The target is an HPr domain-containing protein from Paenibacillus: MEKTFTVTNEDGFHARPATALVNTAKKFNADVSLAYNGKTVSMKSFLGVVKLGIQKGAVITFIAEGEQAAEAIEGLSETMTKEGLGE

The starting antibody Fv, with each chain numbered sequentially: VH: DVQLVESGGGLVQPGGSRKLSCAASGFTFSDYTMHWVRQAPEMGLEWVAYIYKYTGSQYYGDTVKGRFTISRDNPKNTLFLQMTSLRSEDTAMYYCARLYFNRPTALNYFDYWGQGTSVTVSS VL: NIMLTQSPSSLAVSAGERVTMSCKSTQSVLFFVFNTYMLAWYQQKPGQSPKLLIYWASTRASGVPDRFTGSGSGTDFTLTINSVQPEDLAVYYCHQSYRRYTFGGGTKLEIK

Predicted starting complex, target first:
Amino acid sequence: MEKTFTVTNEDGFHARPATALVNTAKKFNADVSLAYNGKTVSMKSFLGVVKLGIQKGAVITFIAEGEQAAEAIEGLSETMTKEGLGE
Amino acid sequence: DVQLVESGGGLVQPGGSRKLSCAASGFTFSDYTMHWVRQAPEMGLEWVAYIYKYTGSQYYGDTVKGRFTISRDNPKNTLFLQMTSLRSEDTAMYYCARLYFNRPTALNYFDYWGQGTSVTVSS
Amino acid sequence: NIMLTQSPSSLAVSAGERVTMSCKSTQSVLFFVFNTYMLAWYQQKPGQSPKLLIYWASTRASGVPDRFTGSGSGTDFTLTINSVQPEDLAVYYCHQSYRRYTFGGGTKLEIK
């Protein structure tokens, strides 16, 4: 399962948004990845996420596989919306 | 002991330029996101800029964007603020501040500040 | 950007009195994932750099006396000093770190 967003917050996926997304991804029994600009990292890795350097306007894709793949995508979508990170 | 010491302030004419420095000691400088915060005479605090530890990306407050450049020299434990096109409203005490960040909770705050360096923009 | 409005801008009280000061934000500062307000209070005594008093709206930083109490929710926050001491002469700033880093205008506390 996968879903694509455009990042809308001014500072992108810096430490606080990354903490929110990583925390969300860790709740689910699924392999969750973040794809951006030809790179893919684990969505459960804080350092992996922040080091991608994702800025406002970036197009990113969450990819989830496993037992709770759908729930993981839904949870990440909710975090993106509630934290004002993208659409 | 953590210590932050700003320098490079002084009197400057409107439209002029000035580069501030902040010498850091007592901690691993490269492990921290660093900020400039300013305070005009008899006025409140205003966040100016930060330079992000993970990527070196720079972020600016709206009042200084396009005129100021934050940078760092990690081998020399030094933070910089290059100011250009200075205006009278840029007159302030300029503080260097260290951001504490706790990954598990996302708690953050300025845990150490320098004593500041004064910039006066006047003709 | 999220703006913070503090009131009053200044006040003068006698030692031992209770003071309350307000901070209002233009947008939510709630970090939804942990249900914590990214709202802090700093104290700046004359001639000194700011010092953290309160974080998460209501949690006292280490070494901060019990007389300092932070409260509030949503966009409305309050700092209370239950029995003001002479050393509490300072300007008090609220600060949000949810979206960038914004300070309120400050509340100057003077002791008569």

Every structure here is modelled, and every verdict on binding is predicted from that model rather than measured.

## Variant 1

We begin with heavy Phe101Ile/Ala106Met and light Phe34Leu, expected to be a much weaker binder than our template, the starting design. Originally, heavy Phe101 rests on target Ala15 and Phe46, while the other two residues meet target Thr19. Methionine may crowd that spot, but the variant has no reliable pose to inspect. We keep the template.

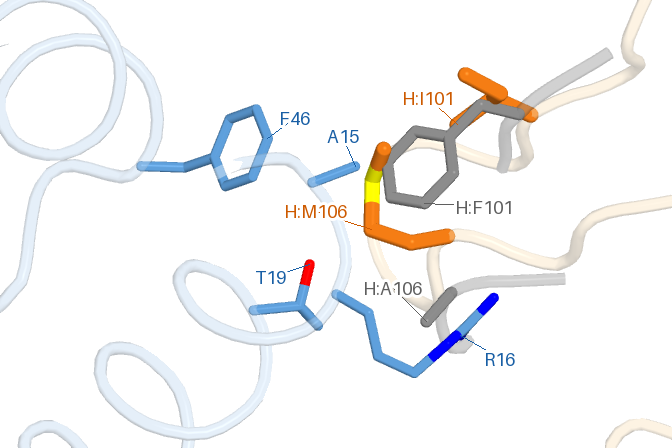
Heavy Phe101Ile/Ala106Met, with old side chains gray, new ones orange, and target Ala15, Thr19 and Phe46 blue. Throughout, dashed lines are the polar contacts of just the one model drawn; a bond that most other predictions lack is treated as absent in the text.

## Variant 2

Heavy Tyr52Phe/Tyr59Phe with light Leu30Ile/Val33Arg is also expected to bind far more weakly. Heavy Tyr59, which hydrogen-bonds to target Asp11 and Gln55, loses its hydroxyl, and a long cation replaces the valine beside target Ala20. Either could hurt, though the new contacts are uncertain.

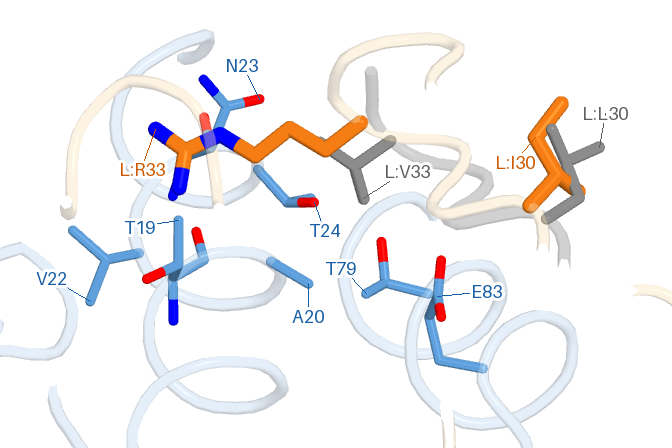
Light Leu30Ile/Val33Arg, overlaid on the template pose near target Ala20, Asn23 and Glu83.

## Variant 3

For heavy Thr55Gly/Tyr59Gly and light Phe34Ile, the prediction is a much weaker binder. No dependable pose emerges. Glycine cannot reproduce the tyrosine's packing against target Asp11, and two glycines may loosen the loop.

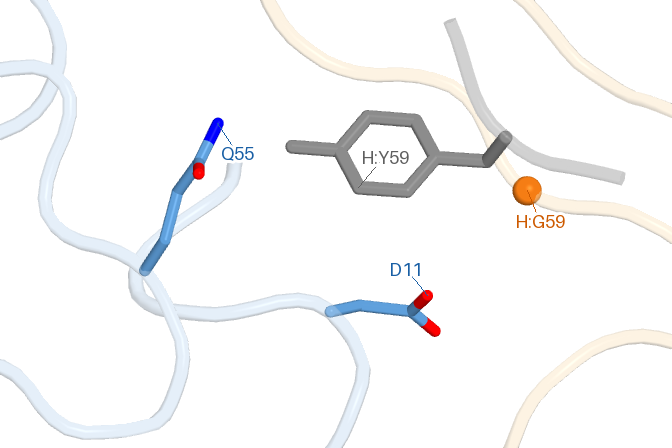
Heavy Tyr59Gly beside target Asp11 and Gln55.

## Variant 4

Next come heavy Tyr52Val/Tyr100Leu and light Phe32Tyr/Tyr101Phe, and expected binding falls steeply. In the template, heavy Tyr52 lies against target His14, and light Phe32 against target Lys82 and Glu83; the other two lack lasting contacts. Valine may be too short to replace the ring, but the model cannot place this variant.

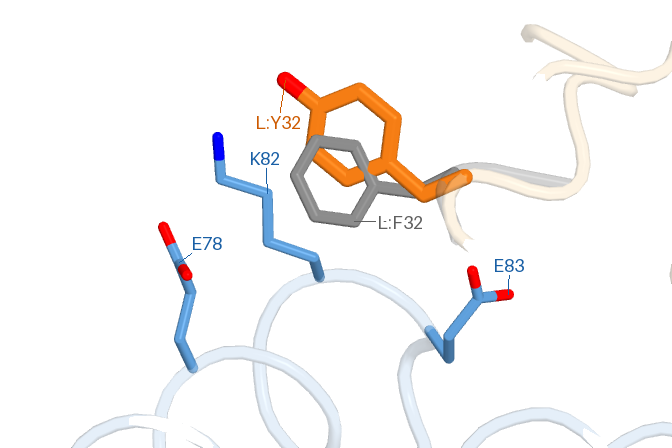
Light Phe32Tyr, overlaid on the template pose near target Glu78, Lys82 and Glu83.

## Variant 5

Heavy Tyr52Lys/Arg103His with light Phe31Leu/Arg99Pro is expected to be a far weaker binder. The rings facing target His14 and Ala20 both go, one giving way to a charge. Lost packing is a plausible cause, although the new arrangement is unresolved.

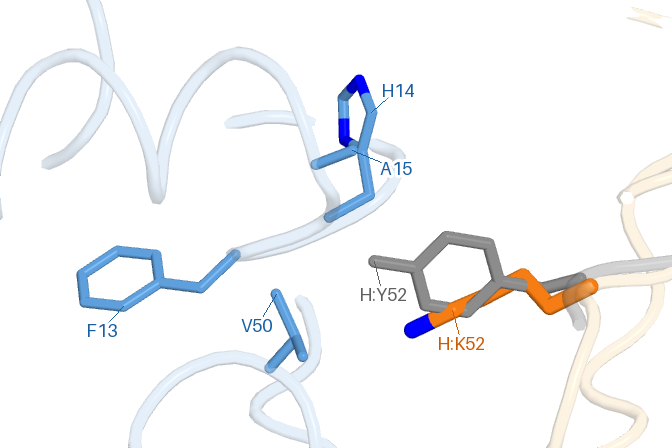
Heavy Tyr52Lys, superimposed on the template near target His14, Ala15 and Val50.

## Variant 6

With light Phe34Trp/Tyr98Leu/Arg100Leu, we again expect much weaker binding. Light Tyr98 hydrogen-bonds to target Glu83, and light Arg100 forms a salt bridge with target Asp11. We have no trustworthy new pose, but leucine side chains can make neither interaction.

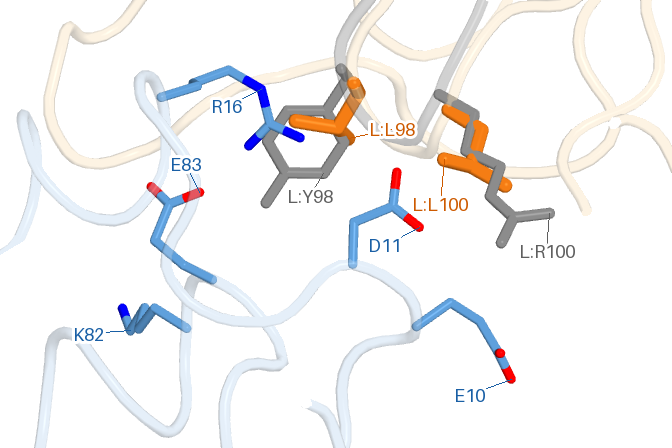
Light Tyr98Leu/Arg100Leu, superimposed on the template near target Asp11, Arg16 and Glu83.

## Variant 7

Combining heavy Ser57Lys/Tyr59Glu with light Tyr98Arg gives a far weaker predicted binder. The heavy tyrosine packs against target Asp11, and the light one against target Arg16. Each replacement shares its neighbour's charge, so repulsion may explain why no clear pose appears.

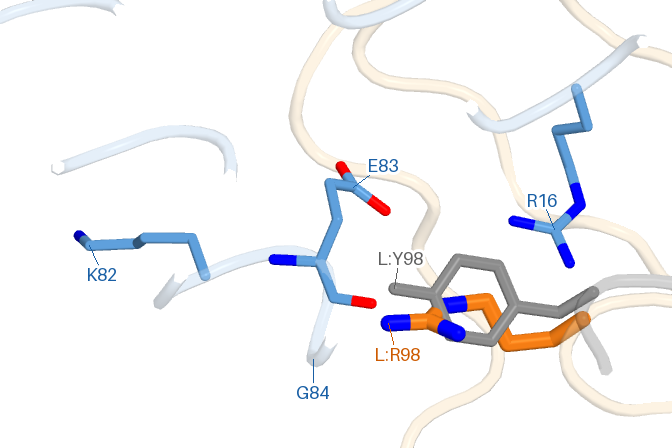
Light Tyr98Arg, placed in the template pose near target Arg16 and Glu83.

## Variant 8

Heavy Tyr50Asp/Tyr54Thr plus light Phe32Met/Tyr98Ile is expected to weaken binding greatly. Heavy Tyr50 hydrogen-bonds to target Asp11, which aspartate could repel. Heavy Tyr54 covers target Phe46, Leu47 and Val50, a hydrophobic patch that threonine probably cannot span. The variant's own contacts remain unknown.

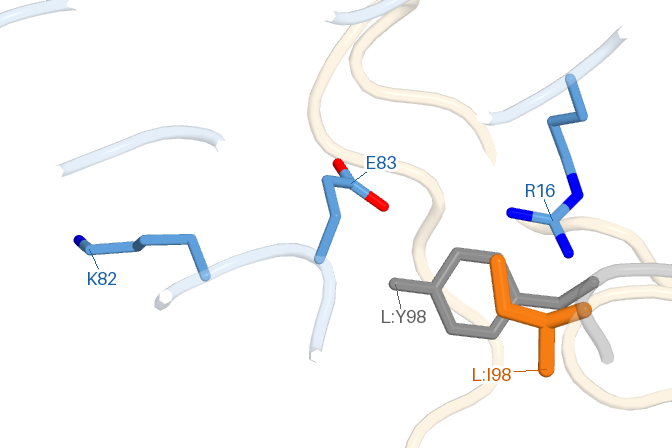
Light Tyr98Ile, placed in the template pose near target Arg16, Lys82 and Glu83.

## Variant 9

Now take heavy Pro104Glu/Tyr109Leu and light Tyr37Asn/Met38Gln: the expectation is a much weaker binder. Of the original residues, only light Met38 touches the target consistently, at Arg16, and the variant has no settled pose. Contacts explain little here; perhaps these residues support the loops.

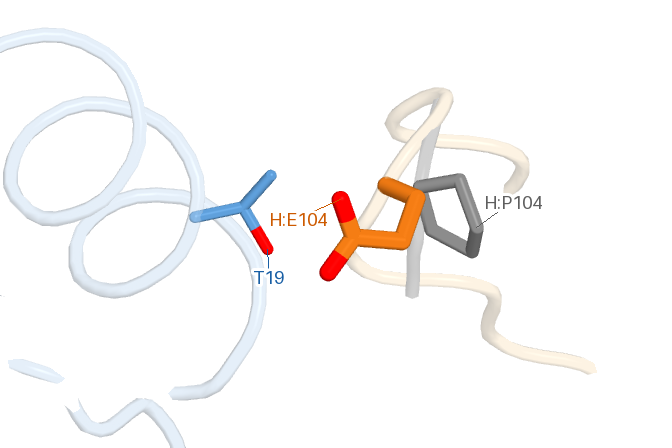
Heavy Pro104Glu, overlaid on the template pose near target Thr19.

## Variant 10

Heavy Tyr52Asn/Tyr59Glu with light Phe34Tyr/Arg100His is predicted to bind much less strongly. Target Asp11 stands to lose its tyrosine and arginine partners and gain an acidic neighbour. That is an inference, since the new complex is poorly defined.

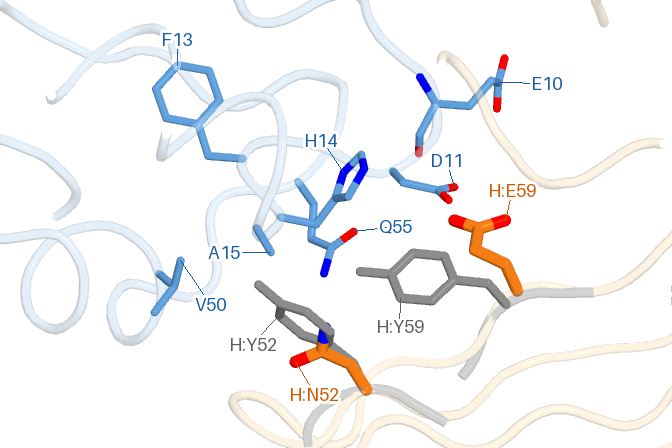
Heavy Tyr52Asn/Tyr59Glu, superimposed on the template near target Asp11, His14 and Gln55.

## Variant 11

From heavy Tyr52His/Tyr59Thr and light Leu30Ser/Phe34Trp, we expect a far weaker binder. Threonine probably cannot link target Asp11 and Gln55 as tyrosine does, and tryptophan may crowd target Thr19 and Asn23. There is no convincing pose to check either idea.

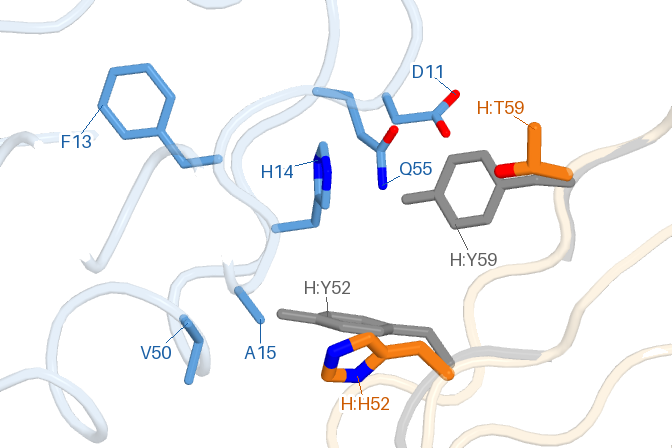
Heavy Tyr52His/Tyr59Thr, placed in the template pose near target Asp11, His14 and Gln55.

## Variant 12

Heavy Tyr54Lys/Phe101Tyr with light Arg99Thr sharply lowers expected binding. Both original heavy-chain rings lean on target Phe46, where added charge or polarity may fit badly. The new geometry is uncertain, and the starting design remains our template.

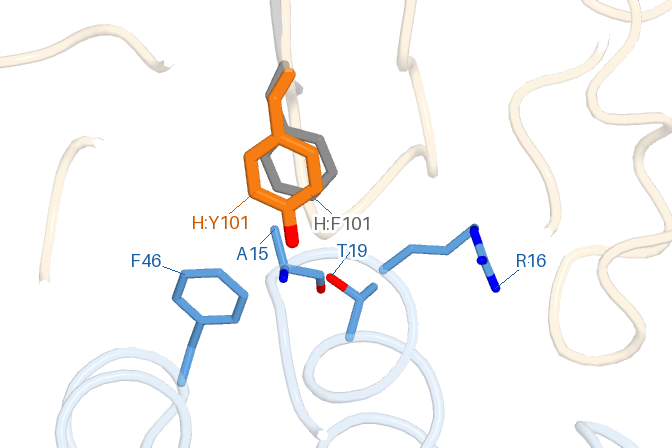
Heavy Phe101Tyr, overlaid on the template pose near target Ala15, Thr19 and Phe46.

## Variant 13

Heavy Tyr52Phe/Ser57Asp with light Ser97Asp is expected to be a stronger binder. Heavy Phe52 gives up a hydrogen bond to the target's Ala15 backbone, but keeps packing on His14 and now packs against nonpolar Ala15 and Val50. Where the serines only graze the target, heavy Asp57 hydrogen-bonds to its Gln55, and light Asp97 engages its Arg16 through a salt bridge and a backbone hydrogen bond.

Elsewhere, heavy Tyr50 and Tyr59 lose hydrogen bonds to target Asp11, and heavy Arg103 leaves target Leu47. Heavy Tyr52Phe also appears in variant 2, so its companions seem to matter, and no single mutation earns the credit. This becomes the template.

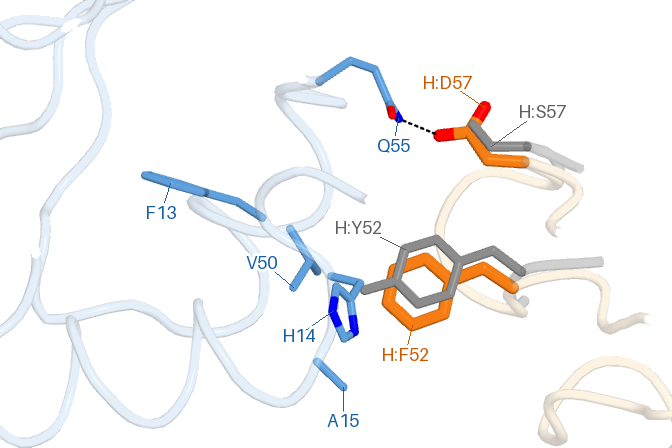
Heavy Tyr52Phe/Ser57Asp beside target His14, Ala15, Val50 and Gln55.

## Variant 14

Adding heavy Arg103Pro/Asn108Glu and light Phe32Ser/Asp97Ser yields a much stronger predicted binder. Heavy Pro103 keeps the packing on target Phe46, removes a positive charge near target Lys26, and hydrogen-bonds through its backbone to target Thr19. Light Ser32 gives up packing on target Glu78 and Glu83, but keeps the Lys82 contact and the backbone bond to Glu83, whose carboxylate now also accepts a bond from the serine hydroxyl.

Light position 97 reverts to serine and loses its bonds to target Arg16, so that salt bridge appears dispensable here. Heavy Glu108 has no stable contact, where asparagine brushed that same arginine. Heavy Tyr50 regains target Asp11, and heavy Ala106 and light Phe31 settle against target Thr19, while light Val33 loses a backbone bond to target Glu83. Less repulsion and better loop placement may together explain the gain. All four mutations enter the template.

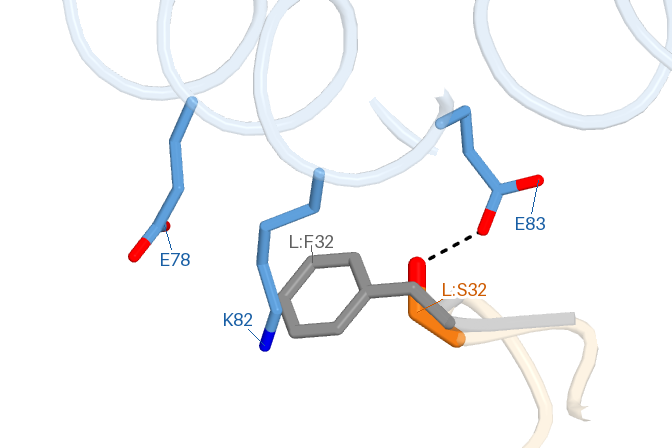
Light Phe32Ser beside target Glu78, Lys82 and Glu83.

## Variant 15

Against this template, heavy Pro103Leu/Glu108Arg with light Phe31Tyr is expected to be a much weaker binder. Losing proline may relax the backbone that bonds to target Thr19, and the added hydroxyl may disturb the light-chain ring's fit on target Thr19 and Ala20. No reliable pose tests these ideas, and the template stays.

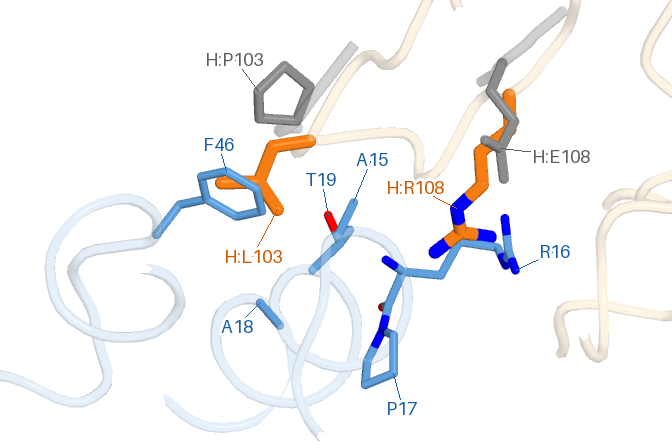
Heavy Pro103Leu/Glu108Arg, superimposed on the template near target Arg16, Thr19 and Phe46.

## Variant 16

With heavy Phe52Leu/Pro104Trp and light Ser32Gly/Phe34Tyr, predicted binding is far weaker. Glycine removes the hydroxyl that bonds to target Glu83, leucine replaces the ring on target His14, and tryptophan adds bulk where proline only skims target Thr19. Any of these could contribute, but the pose is unresolved. We discard these mutations.

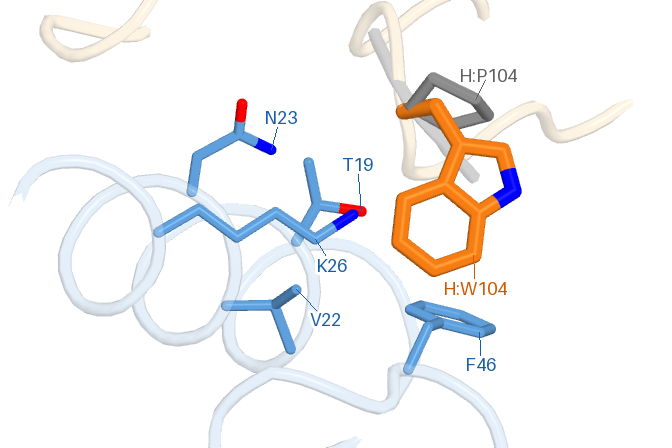
Heavy Pro104Trp, overlaid on the template pose near target Thr19, Asn23 and Lys26.

## What this target wants

The best design is variant 14, expected to be a much stronger binder than the start. It carries heavy Tyr52Phe/Ser57Asp/Arg103Pro/Asn108Glu and light Phe32Ser.

Its sequence is: VH: DVQLVESGGGLVQPGGSRKLSCAASGFTFSDYTMHWVRQAPEMGLEWVAYIFKYTGDQYYGDTVKGRFTISRDNPKNTLFLQMTSLRSEDTAMYYCARLYFNPPTALEYFDYWGQGTSVTVSS VL: NIMLTQSPSSLAVSAGERVTMSCKSTQSVLFSVFNTYMLAWYQQKPGQSPKLLIYWASTRASGVPDRFTGSGSGTDFTLTINSVQPEDLAVYYCHQSYRRYTFGGGTKLEIK

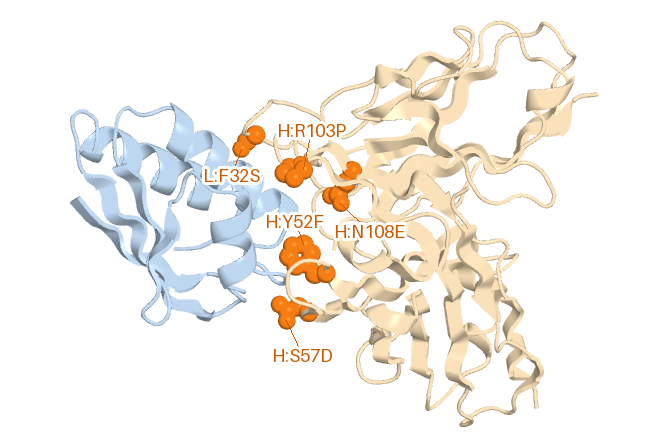
The final complex, with the target pale blue, the binder pale orange, and side chains that differ from the start as orange spheres.

The predictions favor rings at heavy Phe52, Tyr54, Phe101 and Pro103 over the target's His14, Ala15, Phe46, Leu47 and Val50. Alongside them, small heavy Ala106 and nonpolar light Phe31, Val33 and Phe34 cover the target helix at Thr19, Ala20 and Asn23.

Around that core, they favor matched polar partners: heavy Tyr50, heavy Tyr59 and light Arg100 for target Asp11; heavy Asp57 and Tyr59 for target Gln55; and light Ser32 and Tyr98 for target Glu83.

They argue against like charges near target Asp11, Arg16 or Lys26, and against stripping the aromatic rings from heavy positions 52, 54 and 59 or light position 98. Because every variant changes several residues, these preferences are inferred from combinations.